Q: The target is a DUF302 domain-containing protein from Streptosporangiaceae.

Target sequence: MPVDTQQVIDYLSKLGNELESRRFSVLLSTAKGRPHFLTVINPAAPALSENVMALPDAKGVLWFWFPWRTAITPASDIVAAADRVERVLAEVGRPAS

Starting minibinder: SGVEEEVMGYWRLFKSYIKQGLPSESQTAMAMMALSKIITLLEYLKENDPELFDEIVEKIKAS

Predicted starting complex, target first:
Amino acid sequence: MPVDTQQVIDYLSKLGNELESRRFSVLLSTAKGRPHFLTVINPAAPALSENVMALPDAKGVLWFWFPWRTAITPASDIVAAADRVERVLAEVGRPAS
Amino acid sequence: SGVEEEVMGYWRLFKSYIKQGLPSESQTAMAMMALSKIITLLEYLKENDPELFDEIVEKIKAS
């Protein structure tokens, strides 16, 4: 049976709120019949953007995931998830030129 | 770095789809999306951290 859709939306929304507080631009995609995901954009370096999904592990526990099939944290750990996403989307230093 | 994790993640994903032989349009679309992300990120790196760009390109060539 499907995952609890409202729980997925709630967790993605909480992550989005936390990332917005850290100055990321976010968009929550919840179209019916389509996968739900959070799009996160670093406005200082817009090439640095990613979708984050909330999907269950084998025990049914929801995790956040990157699109390249890497688990982030359990969805209940919003702060740690935001820390990891922020690190992945951090702009790199520019060489002196 | 975070960008290196992102590039190498999409590279592994791309290779996994190619290994499957692209038996469907859906898998082909996912492979092309992964490649498109890699190119976007590498273009960003080349302008913003050319040393890391070179390092990542060497890792891709070695894998």

A: All structures and outcomes here come from computation, not from experiment.

Q: In the first round, does the binder mutation Val3Lys damage the interface?

A: Yes, predicted binding suffers. Valine rests against target Leu48 and Val92. Lysine hydrogen-bonds to the target backbone at Val88 and Ala90 but lets go of Val92, and binder Lys37 loses its salt bridge to target Glu50. Val3 stays.

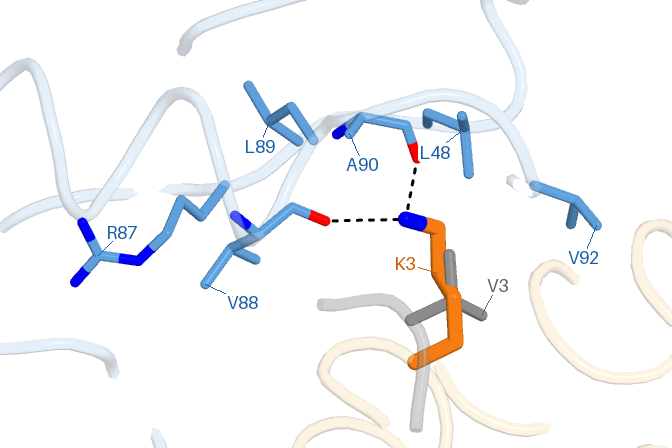
Val3Lys near target Leu48 and Val92, with the old side chain gray, the new one orange and target residues blue. In every panel, a dashed line is a polar contact in that particular model; the text counts only contacts that most of the models share.

Q: What's the binding outcome of Tyr10His?

A: A predicted improvement, and it carries forward. Histidine keeps tyrosine's hydrogen bond to target Glu50 and its contact with Pro67 and Trp68, but no longer presses against Glu50. Binder Lys37 gains a hydrogen bond to the backbone of target Ala47, so the smaller ring may let the binder seat better.

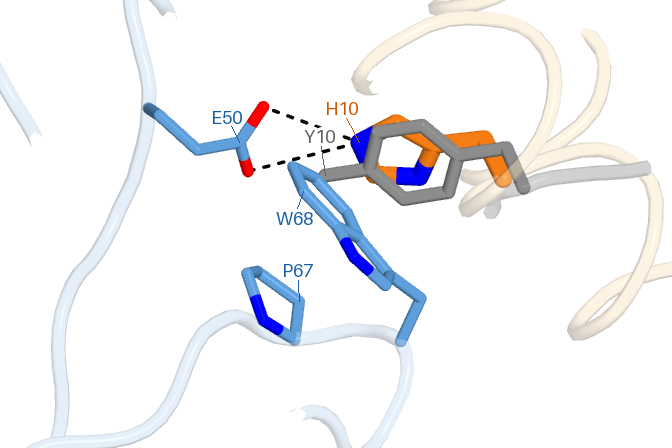
Tyr10His with target Glu50, Pro67 and Trp68.

Q: Following Glu6Arg, how does the binder compare with the best design so far?

A: It is predicted to bind comparably, so Glu6 stays. Glutamate sits near the like charge of target Glu50, whereas arginine forms a salt bridge there and bonds to the Ser49 backbone. Lost contacts, including binder Lys37's bond to target Ala47, may offset that.

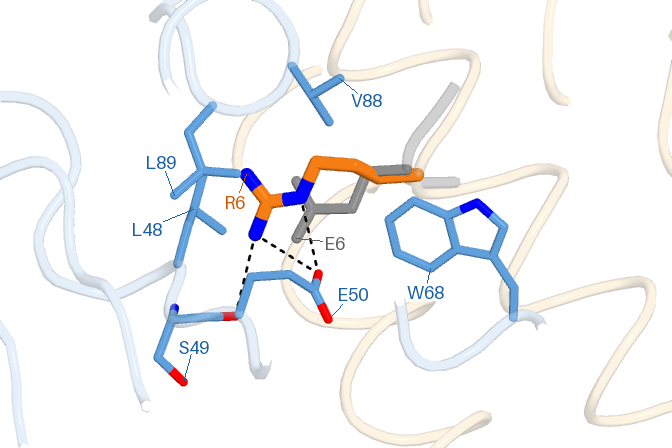
Glu6Arg with target Ser49, Glu50 and Trp68.

Q: Good or bad for binding: Glu6Leu?

A: Neither, as modelled, and it is not kept. Leucine still touches target Glu50 and Trp68 and adds Val88 and Leu89. Removing the charge and adding nonpolar contact is apparently not enough.

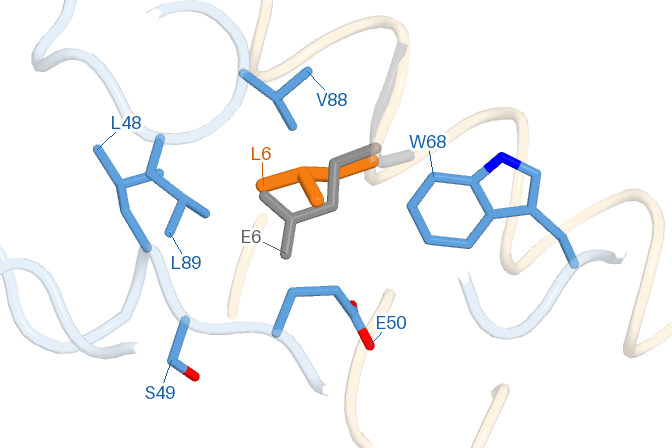
Glu6Leu with target Glu50, Trp68, Val88 and Leu89.

Q: Does Lys37Leu harm the interface?

A: Yes, binding is predicted to suffer badly. Lysine hydrogen-bonds to target Ser49 and to the backbone at Ala47 and Ser49. Leucine's side chain cannot make such bonds, a plausible cause, though the variant yields no reliable bound structure to inspect.

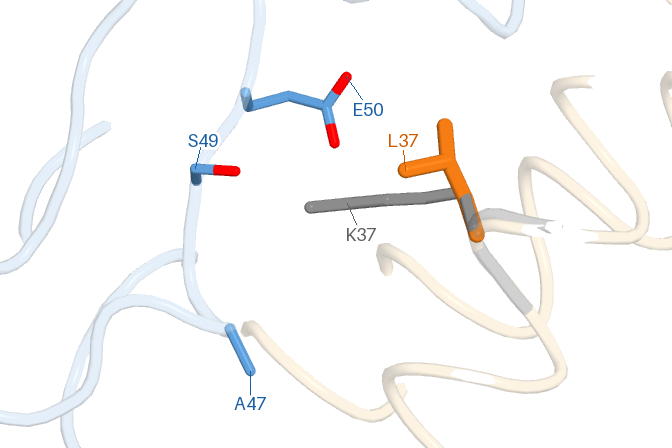
Lys37Leu laid onto the earlier design's pose, near target Ala47, Ser49 and Glu50.

Q: What does Lys37His do to binding?

A: It reduces predicted binding. Histidine keeps the bond to the target's Ser49 backbone and adds one to Glu50, but loses Ala47 and the other Ser49 bond. It probably lacks lysine's reach and charged tip, and Lys37 remains.

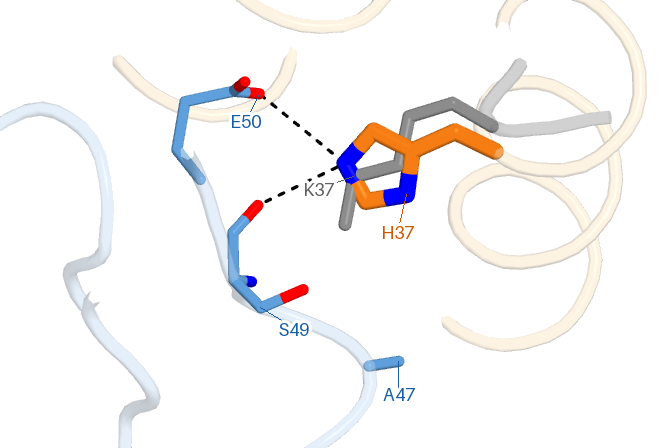
Lys37His with target Ala47, Ser49 and Glu50.

Q: How does Tyr17Glu compare with the best design so far?

A: Predicted binding is similar, so tyrosine stays. Its glancing contact with target Arg69 becomes a salt bridge, which may only repay the cost of drawing the charges out of water.

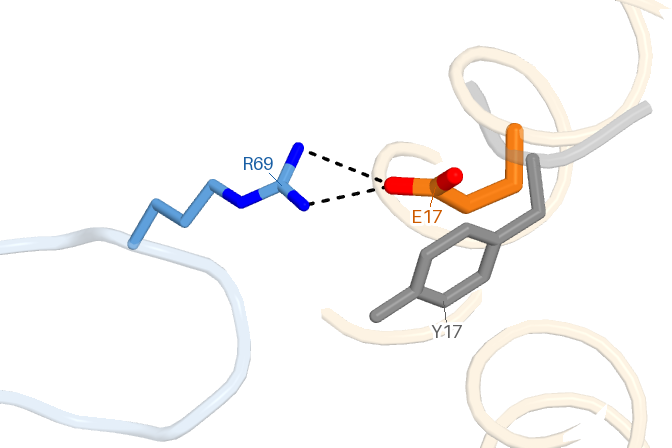
Tyr17Glu with target Arg69.

Q: Is Lys37Ile good or bad for binding?

A: Very bad, by prediction, and it is dropped. The binder cannot be placed on the target with confidence. Like leucine, isoleucine has no side-chain donor for target Ala47 and Ser49, suggesting that nonpolar bulk cannot replace lysine's hydrogen bonds.

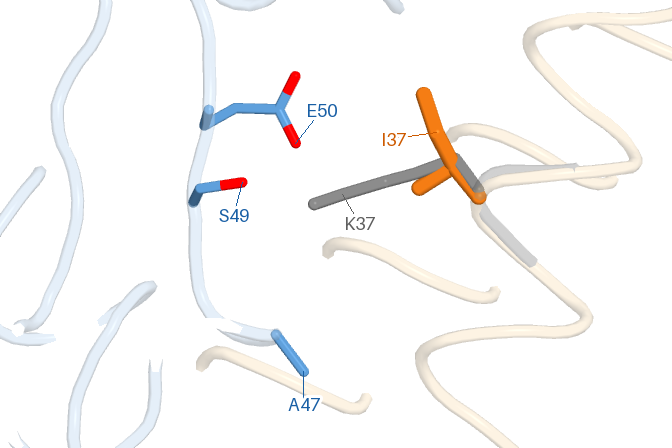
Lys37Ile laid onto the earlier design's pose, near target Ala47, Ser49 and Glu50.

Q: Does Glu6His damage the interface?

A: No, it is expected to benefit binding, and it joins His10 in the best design so far. Histidine replaces the like-charge pairing with a hydrogen bond to target Glu50, bonds to the Ser49 backbone, and touches Val88 as well as Trp68. Arginine and leucine also remove the repulsion, so the gain may come from making these bonds with a compact, largely neutral side chain.

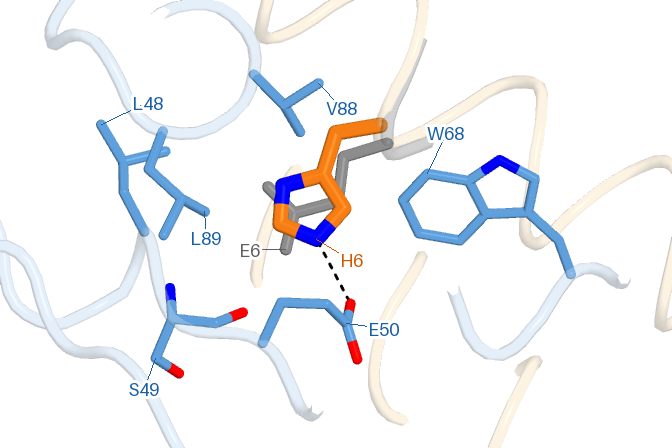
Glu6His with target Ser49, Glu50, Trp68 and Val88.

Q: What's the outcome of Ala29Ile?

A: No meaningful shift is predicted, and alanine stays. Neither side chain makes lasting contact with the target from this spot on the binder's second helix.

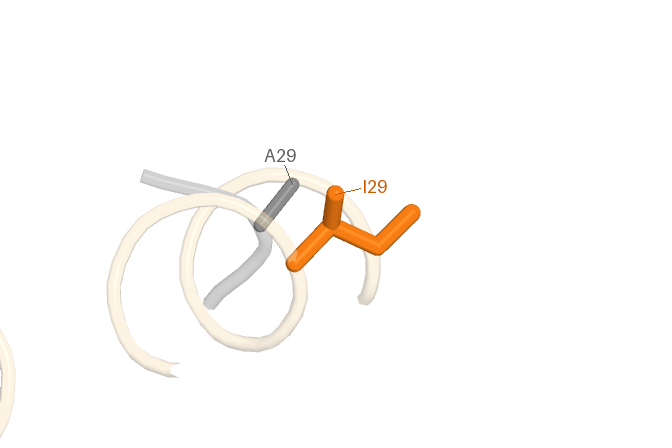
Ala29Ile, with no target residue close enough to draw.

Q: After His6Gln, how does the binder compare?

A: Modelled binding is comparable, so His6 stays. Glutamine makes the same hydrogen bonds to target Glu50 and the Ser49 backbone and still lies against Trp68 and Val88, supporting the idea that this pattern matters more than the ring.

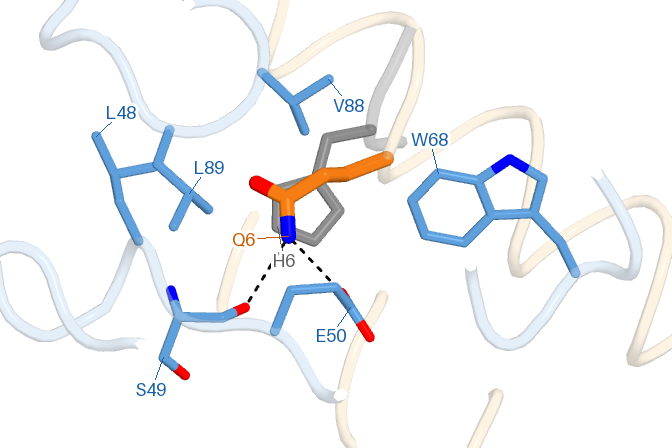
His6Gln with target Ser49, Glu50, Trp68 and Val88.

Q: Good or bad: Ile18Val?

A: Neither, in the prediction, and it is set aside. The mutation trims a side chain that has no consistent contact with the target before or after.

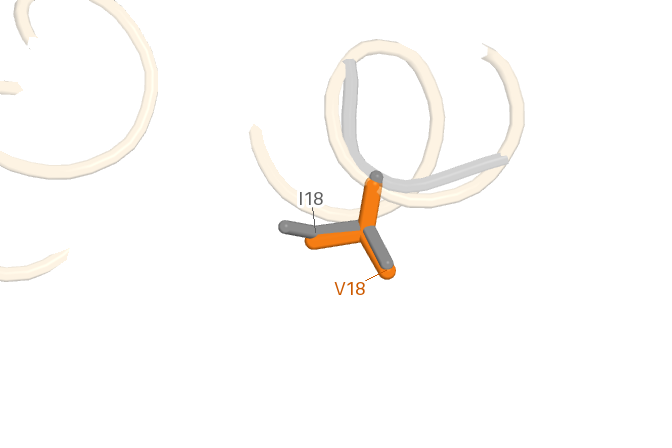
Ile18Val, with no target residue close enough to draw.

Q: Would Gly9Ala hurt the interface?

A: No, predicted binding holds, though glycine stays. The added methyl meets target Trp68, which glycine only grazes. In a possible trade-off, binder His6 loses its bond to the target's Ser49 backbone, and binder Ser16 its bond to target Arg69.

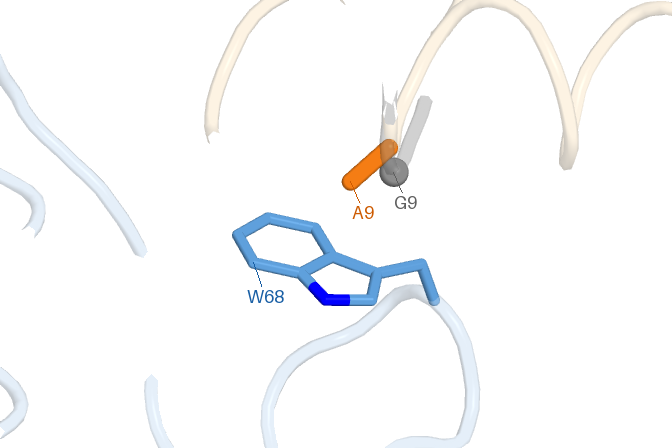
Gly9Ala with target Trp68.

Q: What's the binding outcome of Glu5Arg?

A: A predicted reduction, so it is discarded. Glutamate, on the binder's first helix, forms a salt bridge with target Arg84. Arginine forfeits that pairing, brings a like charge and only brushes target Trp68.

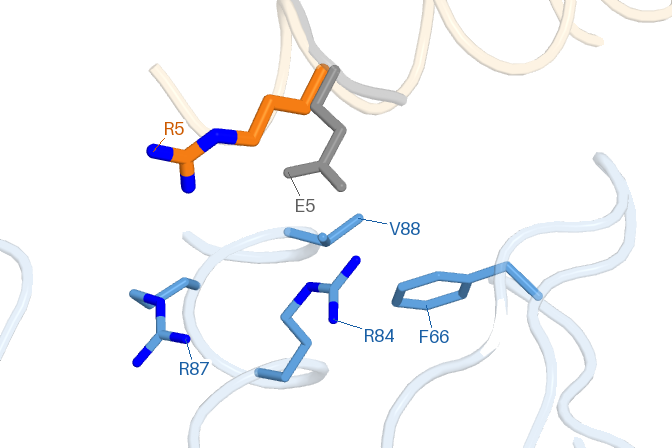
Glu5Arg with target Phe66, Arg84, Arg87 and Val88.

Q: How does Glu5Tyr fare against the best design so far?

A: It is expected to bind about as well, and Glu5 remains. Tyrosine hydrogen-bonds to target Arg84 and nestles against Phe66, Trp68 and Val88, which seems to compensate for the lost salt bridge.

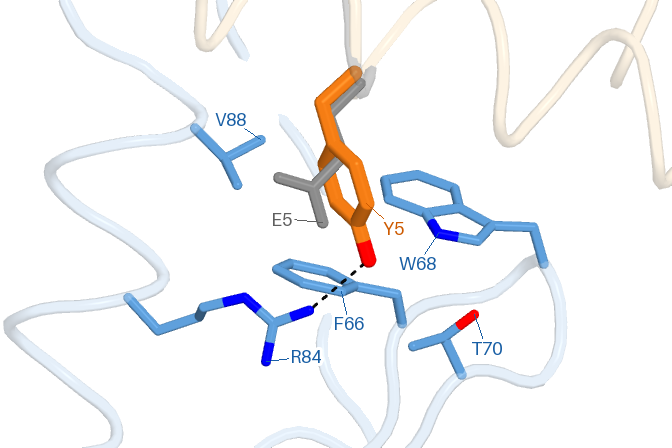
Glu5Tyr with target Phe66, Trp68, Arg84 and Val88.

Q: Is Glu47Lys good or bad for binding?

A: Neither, as computed, so it is not adopted. This position on the binder's second helix has no stable target partner with either charge.

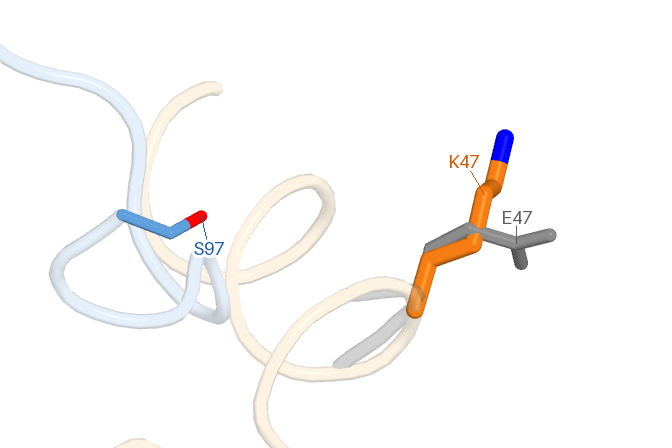
Glu47Lys with target Ser97.

Q: Does Gly9Met damage the interface?

A: Yes, predicted binding falls sharply, and glycine stays. Methionine reaches target Phe66 and Thr70, but binder His6 stops packing against target Glu50 and Trp68, and binder Ser16 loses its bond to target Arg69. Since alanine is tolerated, the larger side chain probably crowds the first helix out of position.

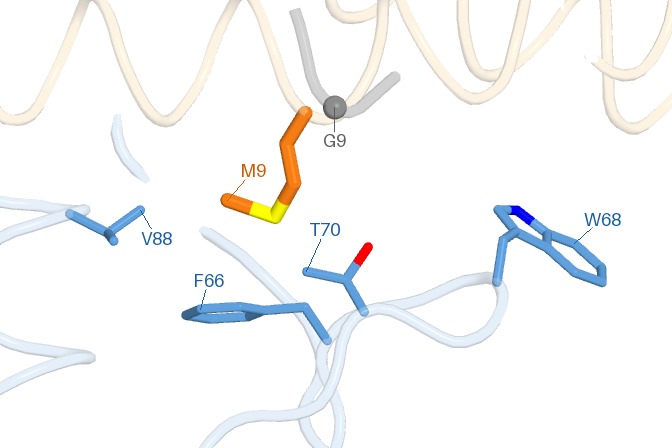
Gly9Met with target Phe66, Trp68, Thr70 and Val88.

Q: Which design is best overall?

A: Glu6His/Tyr10His, which is predicted to bind far better than the start and has a confidently modelled interface.

Its sequence: SGVEEHVMGHWRLFKSYIKQGLPSESQTAMAMMALSKIITLLEYLKENDPELFDEIVEKIKAS

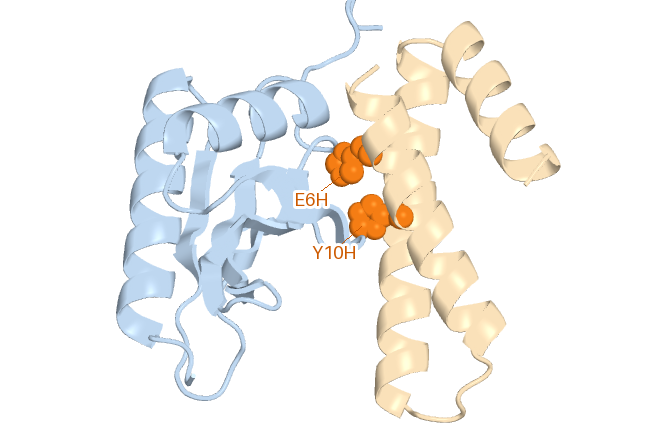
The final complex, with the target pale blue, the binder pale orange and the Glu6His/Tyr10His side chains as orange spheres.

Q: What does this target want from a binder?

A: The predictions favor hydrogen bonds to target Ala47, Ser49 and Glu50, with packing against Trp68. On the binder, that means histidine or glutamine at position 6, histidine at 10 and lysine at 37. Position 5 suits glutamate or tyrosine facing target Arg84, and position 9 suits glycine or alanine. Binder Val3 and Tyr44 cover target Val92, although Tyr44 is never varied.

They disfavor replacing binder Lys37, especially with a nonpolar residue, and placing methionine's bulk at 9, lysine at 3 or arginine at 5. Extra salt bridges or packing alone need not improve predicted binding, and the mutations tried away from the interface leave it about the same.